# Reading a nanobody interface with a DUF2313 protein

The target is a DUF2313 domain-containing protein from Eubacteriales: MQYNGMTPPFELISFEDMKKKQAEQYFVWYIDTIEQRIQNLEKYINLTGTRMVLDKTPNSLIELWDWFSNHIEVCTKDEQELMLELTMRPDWIKAHIMSDRRKLSLNTIMIAVDISAYFGEVFIKNNPNIYWGYLSKPKKLHGVNRPRLLGFAGDMSVYPYGRVEMCIWKTIETVDNMHLFNMYQVCLKMI

The starting binder is a 124-residue nanobody: QVQLQESGGGLVQAGGSLRLSCAASGRDFSKYAIGWFRQAPGKEREFVATVNGDGDSTVYADFVKGRFTLSRDNAKNMVYLQMNSLKPEDTAVYYCGAIDWYFLSLDRSDYEYWGQGTQVTVSS

Predicted structure:
Amino acid sequence: MQYNGMTPPFELISFEDMKKKQAEQYFVWYIDTIEQRIQNLEKYINLTGTRMVLDKTPNSLIELWDWFSNHIEVCTKDEQELMLELTMRPDWIKAHIMSDRRKLSLNTIMIAVDISAYFGEVFIKNNPNIYWGYLSKPKKLHGVNRPRLLGFAGDMSVYPYGRVEMCIWKTIETVDNMHLFNMYQVCLKMI
Amino acid sequence: QVQLQESGGGLVQAGGSLRLSCAASGRDFSKYAIGWFRQAPGKEREFVATVNGDGDSTVYADFVKGRFTLSRDNAKNMVYLQMNSLKPEDTAVYYCGAIDWYFLSLDRSDYEYWGQGTQVTVSS
């Protein structure tokens, strides 16, 4: 059963290339759709035969990850995909890219994006000084112009999809339903 | 989970050398890339160098330009930053951070675990 990710009703260009108005337009749309993303995610999970209530408690992250761990799909990059990535990425990462051809399926990515929206909502509900925002600089920032959590100490921030993706690769290495909850605890130490 | 402790900082004259150590405790040290960052007063924590889990790939910030060498000893759960030809502008608190080995990142916000830092002071 395919997961249907949300698509904005306006043209979406590469995040690295967004101008101020485009980044703001995307951010407003994302904020307005967060609750629908969570409802879509909860409904999808229940349709797979798992009873799930996404109540925005930190403990809900454990049950969510237990379910998601069984829905991670890994694919292999074909030669064309690999060569395109090598031409677009900085020289210093190319040896790493050449050593590992694995990638996440589109279906896995779409679920992970909505999990990251939920992770952010859990964080904000339980830590009131943290809020959604985005950073436009530096241009090469991981998650530039994408929604992220702000308000941490020392001008630190958290890009929730990046953290969820880390949990995915940890899970591929060693299955543990605590990965996302542990990541929540890791991010708490940054407040 | 990984806990990190930096050591080896101190006061040194310009042109001198120091070796910083990052000691790790916890599971599966080789499953983490280790990065060094530094923070001068009033500035953001900035990238210095990173080494992958196997120790065979390193990335350095341009401002260190062959003066610093990063190495790791997975048997001892240690990462070392050899700093040569030190300049007063290298004065900072130096932090080691850990990130999952699958990721190589120069961005401080991607790192999962951090040490408490060690002070390096370079006098003119």
């Amino acid at each position: 059963m395919q997961y249907n990710g949300m698509t904005p009703p306006f043209e979406l260009i590469s995040f690295e290339d967004m101008k101020k108005k485009q980044a703001e337009q995307y951010f407003v749309w994302y904020i307005d759709t967060i609750e629908q993303r969570i409802q879509n995610l909860e409904k999808y999970i229940n349709l797979t035969g798992t009873r799930m209530v996404l109540d925005k408690t930190p403990n809900s992250l454990i049950e969510l990850w237990d379910w998601f761990s069984n829905h991670i799909e890994v694919c292999t990059k074909d030669e064309q995909e690999l060569m395109l990535e090598l031409t677009m990425r900085p020289d210093w990462i190319k040896a790493h890219i050449m050593s590992d051809r694995r990638k996440l399926s589109l279906n896995t990515i779409m679920i992970a994006v909505d999990i990251s929206a939920y992770f952010g909502e859990v964080f904000i509900k339980n830590n009131p000084n943290i809020y959604w925002g985005y950073l436009s600089k530096p241009k090469k920032l991981h998650g530039v112009n994408r929604p992220r959590l702000l308000g941490f100490a020392g001008d630190m921030s958290v890009y929730p999809y990046g953290r969820v993706e880390m949990c995915i690769w940890k899970t591929i290495e060693t299955v543990d339903n605590m990965h996302l909850f542990n990541m929540y605890q890791v991010c708490l130490k940054m407040i | 989970q990984v806990q990190l402790q930096e050591s080896g900082g101190g006061l040194v004259q310009a042109g001198g050398s120091l070796r910083l150590s990052c000691a790790a405790s916890g599971r599966d040290f080789s499953k983490y890339a280790i990065g060094w960052f530094r923070q001068a007063p009033g500035k953001e924590r900035e990238f210095v160098a990173t080494v992958n889990g196997d120790g065979d790939s390193t990335v350095y910030a341009d401002f260190v330009k062959g003066r610093f060498t990063l190495s790791r000893d997975n048997a001892k759960n240690m990462v070392y930053l050899q700093m040569n030809s030190l300049k007063p502008e290298d004065t900072a608190v130096y932090y080691c951070g850990a990130i999952d080995w699958y990721f190589l990142s120069l961005d401080r916000s991607d790192y999962e675990y951090w040490g408490q830092g060690t002070q390096v002071t370079v006098s003119s």

The site is largely helical. The target offers hydrophobic surface at Trp92, Met156, Met166 and Trp169, along with polar partners at His142, Arg163 and Lys170, and the starting nanobody meets them almost entirely through CDR3. Residues are numbered sequentially along each chain, not by an antibody scheme.

None of these binders has been made or assayed, so every structure and outcome is a computed prediction. Each round mutates the best binder so far, the working design, and is judged against it.

## Round 1: Tyr102Asn and Tyr111Asp

Both CDR3 tyrosines make backbone hydrogen bonds, Tyr102 to target His96 and Tyr111 to target Arg163, and Tyr102 also rests against target Trp169. Carrying Tyr102Asn and Tyr111Asp, the modelled complex appears far less stable than the working design. No reliable pose emerges. Losing aromatic bulk may be the cause, but either mutation could be responsible.

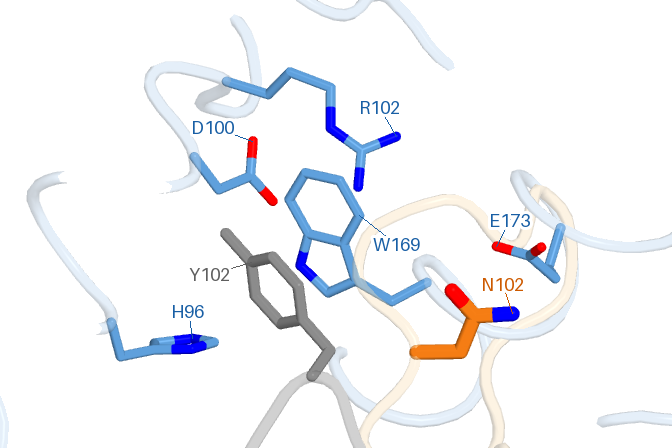
Tyr102Asn overlaid on the earlier pose, with the old side chain gray, the new one orange, and target residues including His96 and Trp169 blue. The close-ups each come from a single predicted structure, whose polar contacts are dashed; the description keeps to bonds found in a majority of the models.

## Round 2: Leu106Ser and Asp107Glu

In mid-CDR3, Leu106 leans on target Trp92, while Asp107 touches target Leu141 and hydrogen-bonds to the backbone of target His142. For Leu106Ser with Asp107Glu, predicted binding is much lower. The binder cannot be placed with confidence. Serine offers less hydrophobic surface, and glutamate may overreach the backbone bond.

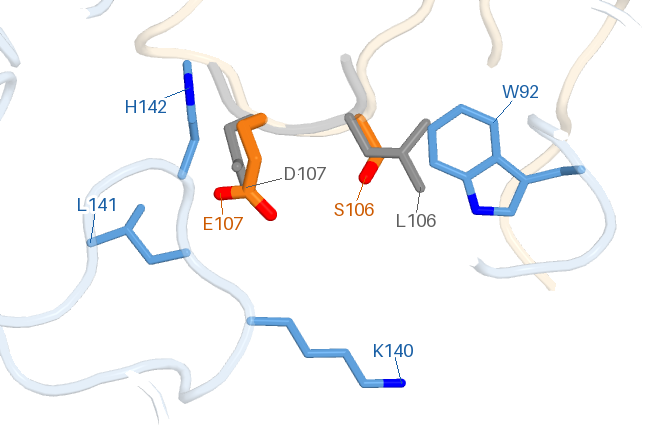
Leu106Ser and Asp107Glu overlaid on the earlier pose, beside target Trp92, Leu141 and His142.

## Round 3: Asp107Asn and Glu112Tyr

Asp107 sits at target Leu141 and His142, and Glu112 lies against target Met166 while forming a salt bridge with target Lys170. With Asp107Asn and Glu112Tyr in place, the binder is predicted to underperform the working design badly. Its pose is uncertain. Two carboxylates disappear at once, which probably matters on a surface bearing several basic residues.

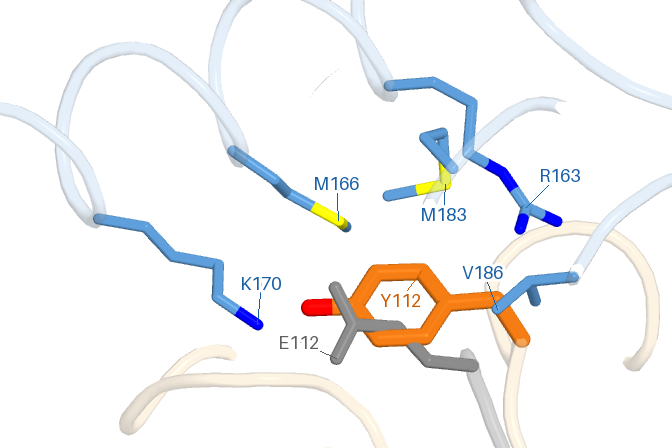
Glu112Tyr among target Arg163, Met166, Lys170 and Met183.

## Round 4: Tyr102Phe and Tyr113Arg

Tyr102 contacts target His96 and Trp169, and Tyr113, at the end of CDR3, covers target Val186. As a result of Tyr102Phe and Tyr113Arg, much of the predicted affinity is lost. There is no dependable pose to inspect. Putting a charge against valine looks harsher than removing a hydroxyl, though the two are not separated here.

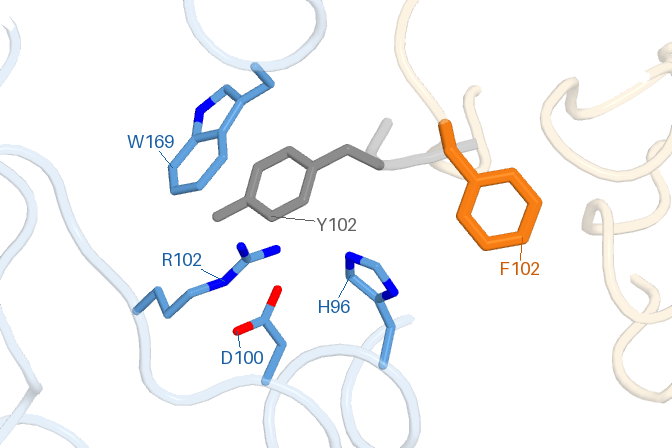
Tyr102Phe superposed on the earlier pose, near target His96 and Trp169.

## Round 5: Asp100Arg and Tyr111Phe

The binder's Asp100 pairs with target Lys170, and the Tyr111 backbone bonds to target Arg163. Once Asp100Arg and Tyr111Phe are introduced, the nanobody is expected to bind far more weakly. It finds no convincing position. Reversing the charge beside a lysine is the obvious suspect, although the missing hydroxyl may contribute.

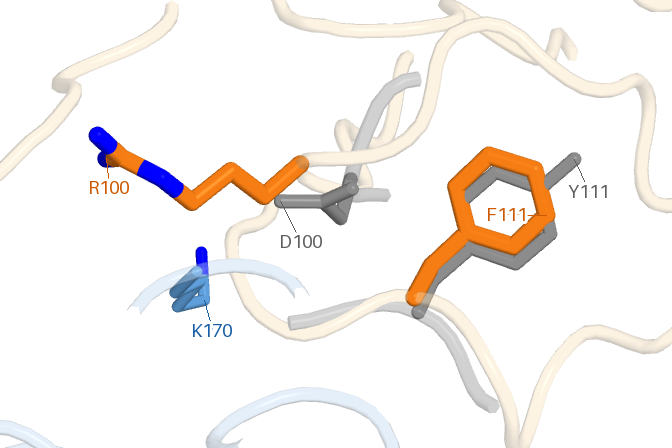
The Asp100Arg, Tyr111Phe variant overlaid on the earlier pose, with target Lys170.

## Round 6: Arg108Asn and Ser109Thr

Arg108 lies along target Met156 and bonds to the backbone of target Asp155, while the Ser109 backbone bonds to target Arg163. Carrying Arg108Asn and Ser109Thr, the modelled complex appears about as stable as the working design, which is retained. Asn108 keeps the methionine contact but loses the hydrogen bond. Thr109 keeps its own bond and adds contact with target Ser157, so the changes may offset each other.

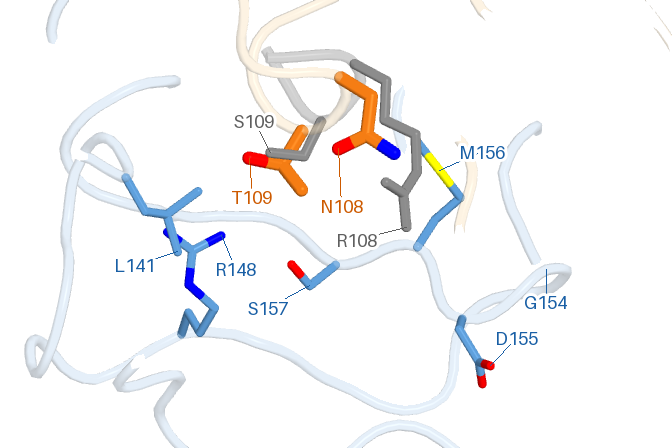
Arg108Asn and Ser109Thr beside target Asp155, Met156 and Ser157.

## Round 7: Leu106Asp

Leu106 presses against the indole of target Trp92. For Leu106Asp alone, computed binding is much lower, and no pose can be trusted. In this version of the loop, leucine may provide hydrophobic cover for the tryptophan that its neighbours cannot replace.

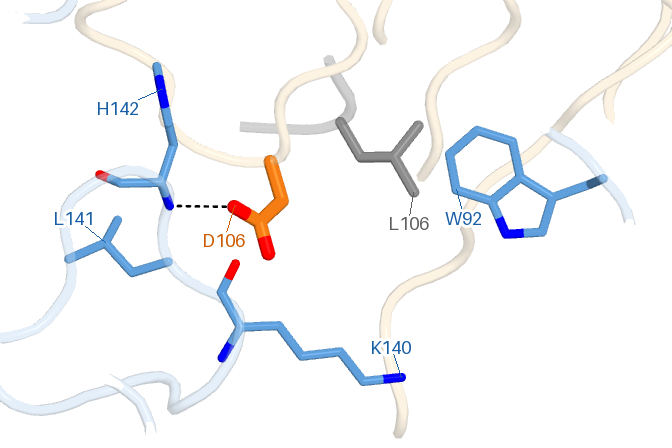
Leu106Asp with target Trp92, Leu141 and His142.

## Round 8: Asp110Gly

Asp110 both touches and hydrogen-bonds to target His142. With Asp110Gly in place, the binder is predicted to fall far short of the working design. Its placement becomes unreliable. Glycine removes the side chain and frees the backbone, so the cost probably involves the histidine contact, the loop's shape or both.

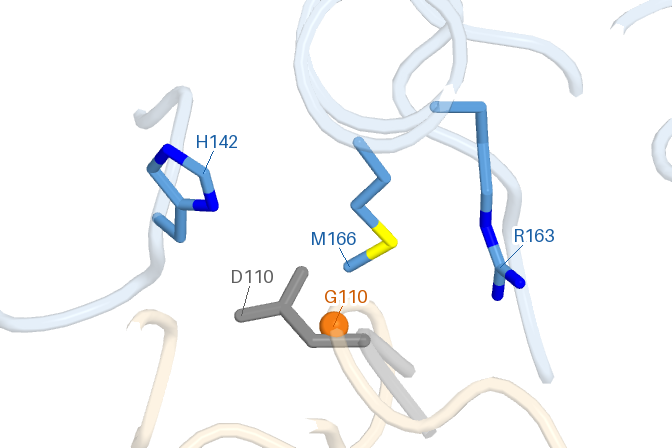
Asp110Gly near target His142, Arg163 and Met166.

## Round 9: Tyr111Asp

Tyr111 bonds to target Arg163 through its backbone. As a result of Tyr111Asp alone, predicted affinity drops sharply, leaving no credible pose. This mutation could therefore account for round 1. Aspartate can make the same backbone bond, so that contact does not explain the loss; perhaps the ring supports the fold of CDR3.

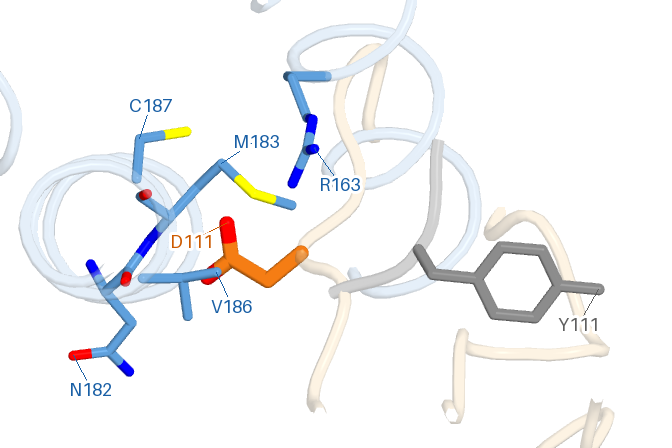
Tyr111Asp superposed on the earlier pose, near target Arg163, Met183 and Val186.

## Round 10: Trp101Thr

Despite its size, Trp101 in CDR3 only grazes the target's His96, Arg102 and Glu173. Once Trp101Thr is introduced, the nanobody is predicted to bind more tightly, and it becomes the working design. Thr101 just brushes target His96, while binder Asp110 gains contact with target Met166. Removing an underused ring may let the loop settle better.

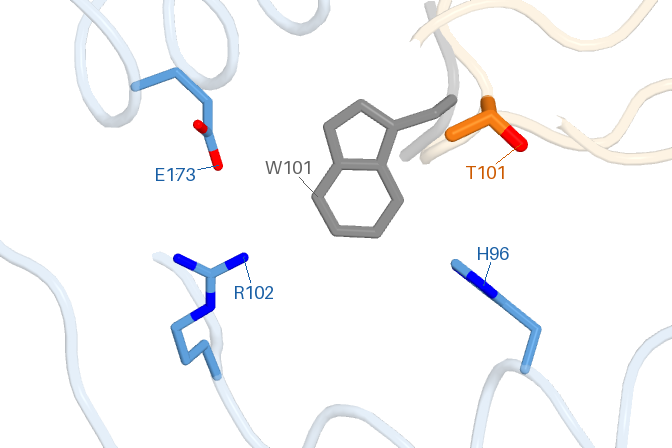
Trp101Thr with the target's His96, Arg102 and Glu173.

## Round 11: Ser105Tyr

Ser105, in mid-CDR3, makes only glancing contact with target Trp92. Carrying Ser105Tyr, the modelled complex appears far less stable than the working design. With the pose unresolved, one can only suggest that the loop, as it stands, has no room for a large ring beside its own Leu106.

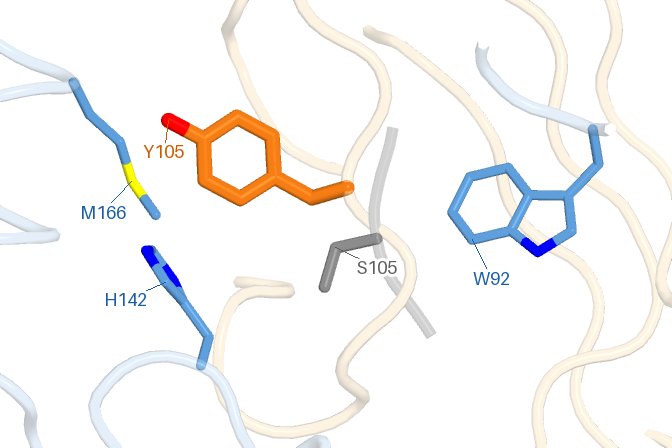
Ser105Tyr with target Trp92, His142 and Met166.

## Round 12: Tyr102Arg and Leu104Gln

Tyr102 rests on target His96 and Trp169, with a backbone bond to the histidine, and Leu104 touches target Trp92. For Tyr102Arg with Leu104Gln, predicted binding is higher, and both are carried forward.

Binder Arg102 keeps the contact with target Trp169 and adds a salt bridge to target Glu173, while Gln104 still meets target Trp92. Elsewhere, binder Ser57 and Ser109 gain hydrogen bonds to the target backbone, as bonds to target His142 and Arg148 disappear. Arginine plausibly suits an aromatic ring with an acid nearby, but the gain belongs to the pair.

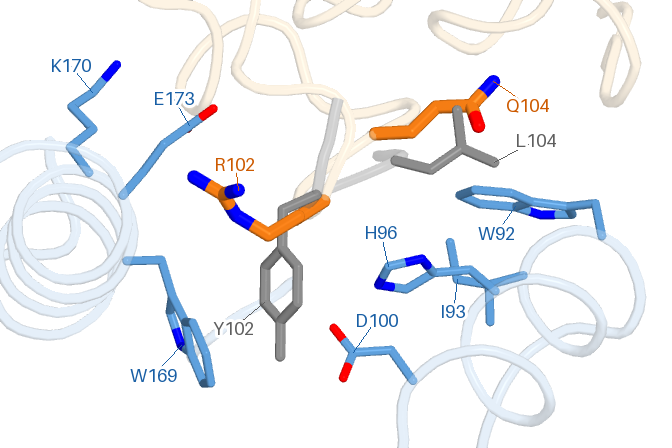
Tyr102Arg and Leu104Gln among target Trp92, His96, Trp169 and Glu173.

## Round 13: Phe103Arg

Phe103 nestles against Glu165, Met166 and Trp169 on a target helix. With Phe103Arg in place, the binder is predicted to underperform the working design by a wide margin. Arg103 scarcely reaches target Glu165, and binder Ser109 loses its bonds to target Ser157 and Arg163, although some framework contacts appear. This patch seems to need a flat hydrophobic group more than a partner for its glutamate.

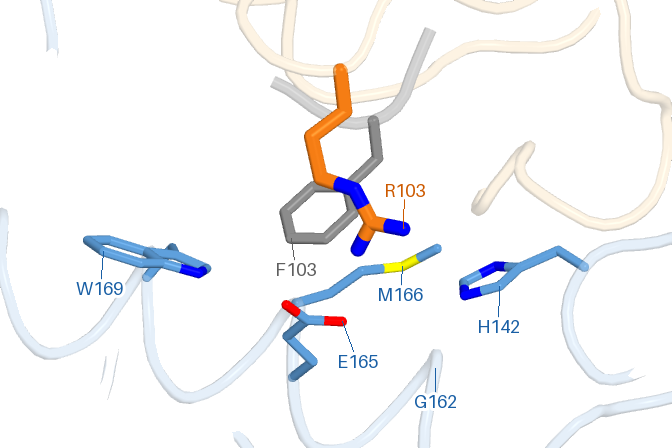
Phe103Arg beside target Glu165, Met166 and Trp169.

## Round 14: Ile99Leu and Ser105Leu

Ile99, early in CDR3, sits against target Met166, while Ser105 skims target Trp92. As a result of Ile99Leu and Ser105Leu, computed affinity is lost. Leu99 nearly leaves the methionine, Leu105 meets target His142, and binder Phe103 comes off target Trp169. The new contact apparently fails to pay for looser packing along the helix.

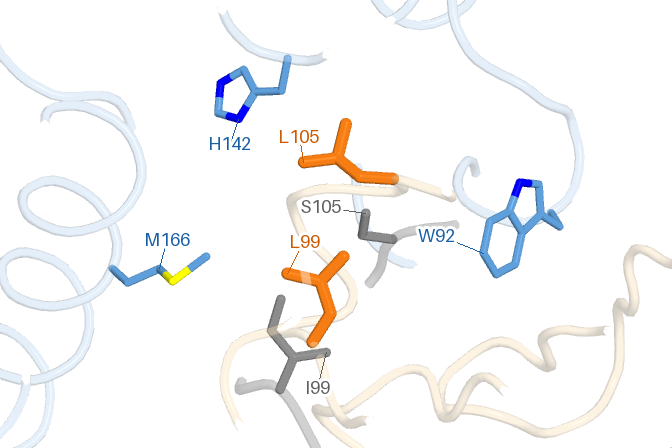
Ile99Leu and Ser105Leu with target Trp92, His142 and Met166.

## Round 15: Ser105Tyr and Leu106Asp

Ser105 hardly engages target Trp92, whereas Leu106 lies against it. Once Ser105Tyr and Leu106Asp are introduced together, the nanobody becomes a tighter binder in the prediction, and both join the working design.

Tyr105 covers target Pro90 and Trp92, and Asp106 has no persistent target contact. The pose shifts, bringing binder Ala33 onto target Trp92 and framework Gln39 and Arg45 to target Gly154 and Met156, while binder Ile99 leaves target Met166.

Each mutation alone was strongly unfavourable. Together they may swap roles, with tyrosine taking over the tryptophan as leucine gives it up. The loop has also changed since those rounds, so the background may contribute.

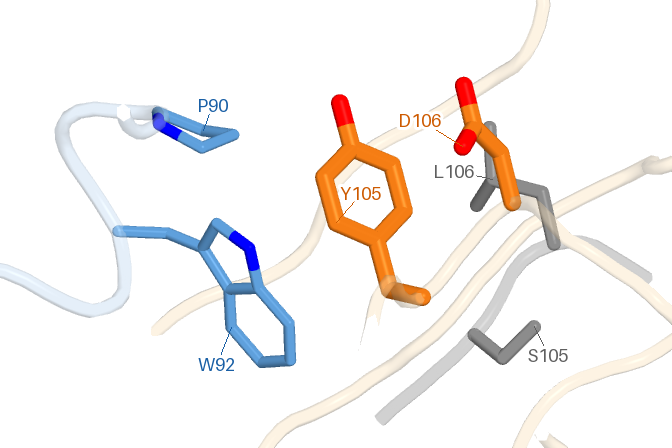
Ser105Tyr and Leu106Asp with target Pro90 and Trp92.

## Round 16: Tyr32Met and Ser57Met

Tyr32 in CDR1 hydrogen-bonds to target Lys170, and Ser57 in CDR2 touches target Trp92. Carrying Tyr32Met and Ser57Met, the modelled complex appears much less stable than the working design. Met32 makes no lasting contact, while Met57 spreads over target Trp92, Ile93 and His96. The pose moves again, undoing the contacts of binder Ala33, Gln39 and Arg45. Either the lost bond or the added bulk could drive this.

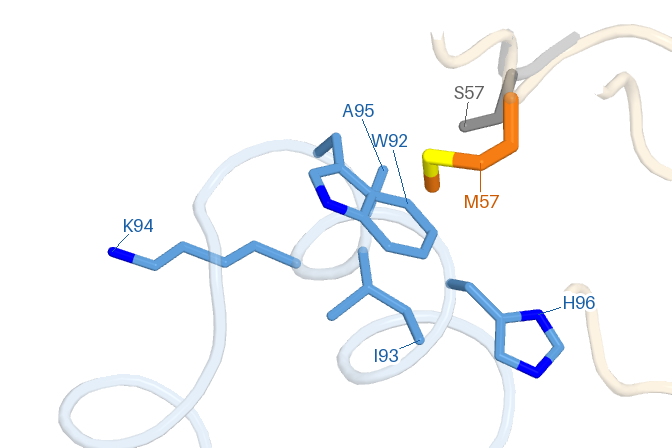
Ser57Met near target Trp92, Ile93 and His96, with the old binder overlaid on the new pose.

## Round 17: Val59Leu and Arg102Tyr

Val59 in CDR2 contacts target Trp92. The binder's Arg102 lies on target Trp169 and now pairs with target Asp100, close to the like charge of the target's own Arg102. For Val59Leu with Arg102Tyr, predicted binding is far lower, and no clear pose remains. Tyrosine served here earlier, so the shifted pose may depend on the salt bridge, or leucine may crowd target Trp92.

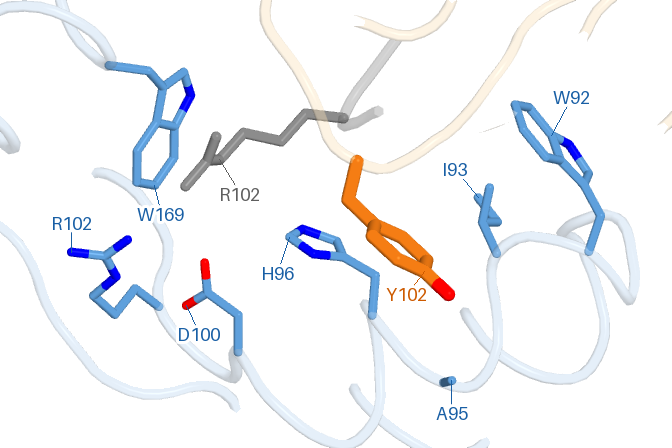
Arg102Tyr overlaid on the earlier pose, among the target's His96, Asp100, Arg102 and Trp169.

## The final design and what the target wants

The best design comes from round 15 and carries Trp101Thr, Tyr102Arg, Leu104Gln, Ser105Tyr and Leu106Asp. It is predicted to bind far better than the starting nanobody, with a confidently modelled interface.

Final sequence: QVQLQESGGGLVQAGGSLRLSCAASGRDFSKYAIGWFRQAPGKEREFVATVNGDGDSTVYADFVKGRFTLSRDNAKNMVYLQMNSLKPEDTAVYYCGAIDTRFQYDDRSDYEYWGQGTQVTVSS

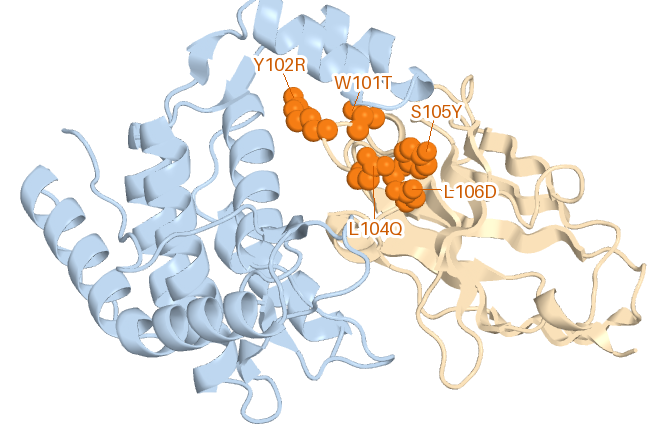
The final complex, with the target pale blue, the binder pale orange and the side chains that differ from the start as orange spheres.

The predictions favour a binder that surrounds target Trp92, here with Tyr105 and the smaller Ala33, Thr50, Asn52, Ser57 and Val59. They favour an aromatic ring at binder position 103 against target Glu165 and Met166 and, in the final setting, arginine at 102 between target Trp169 and an acid. Binder Tyr113 covers target Val186, while Arg45, Arg108 and Trp114 gather around target Met156.

On the polar side, they favour keeping binder Asp107 and Asp110 at target His142, and binder Glu112 and Tyr32 at target Lys170, though only Asp110 is probed alone. Binder position 111 prefers tyrosine to aspartate, 101 does better with threonine than tryptophan, and 108 and 109 tolerate a joint polar change.

The changes to avoid are charges in place of binder Phe103 or Tyr111, removal of the acids facing the target, and loss of cover for target Trp92 with nothing to replace it. Neighbours such as binder positions 105 and 106 are best judged together, because the side chain favoured at one appears to depend on the loop around it.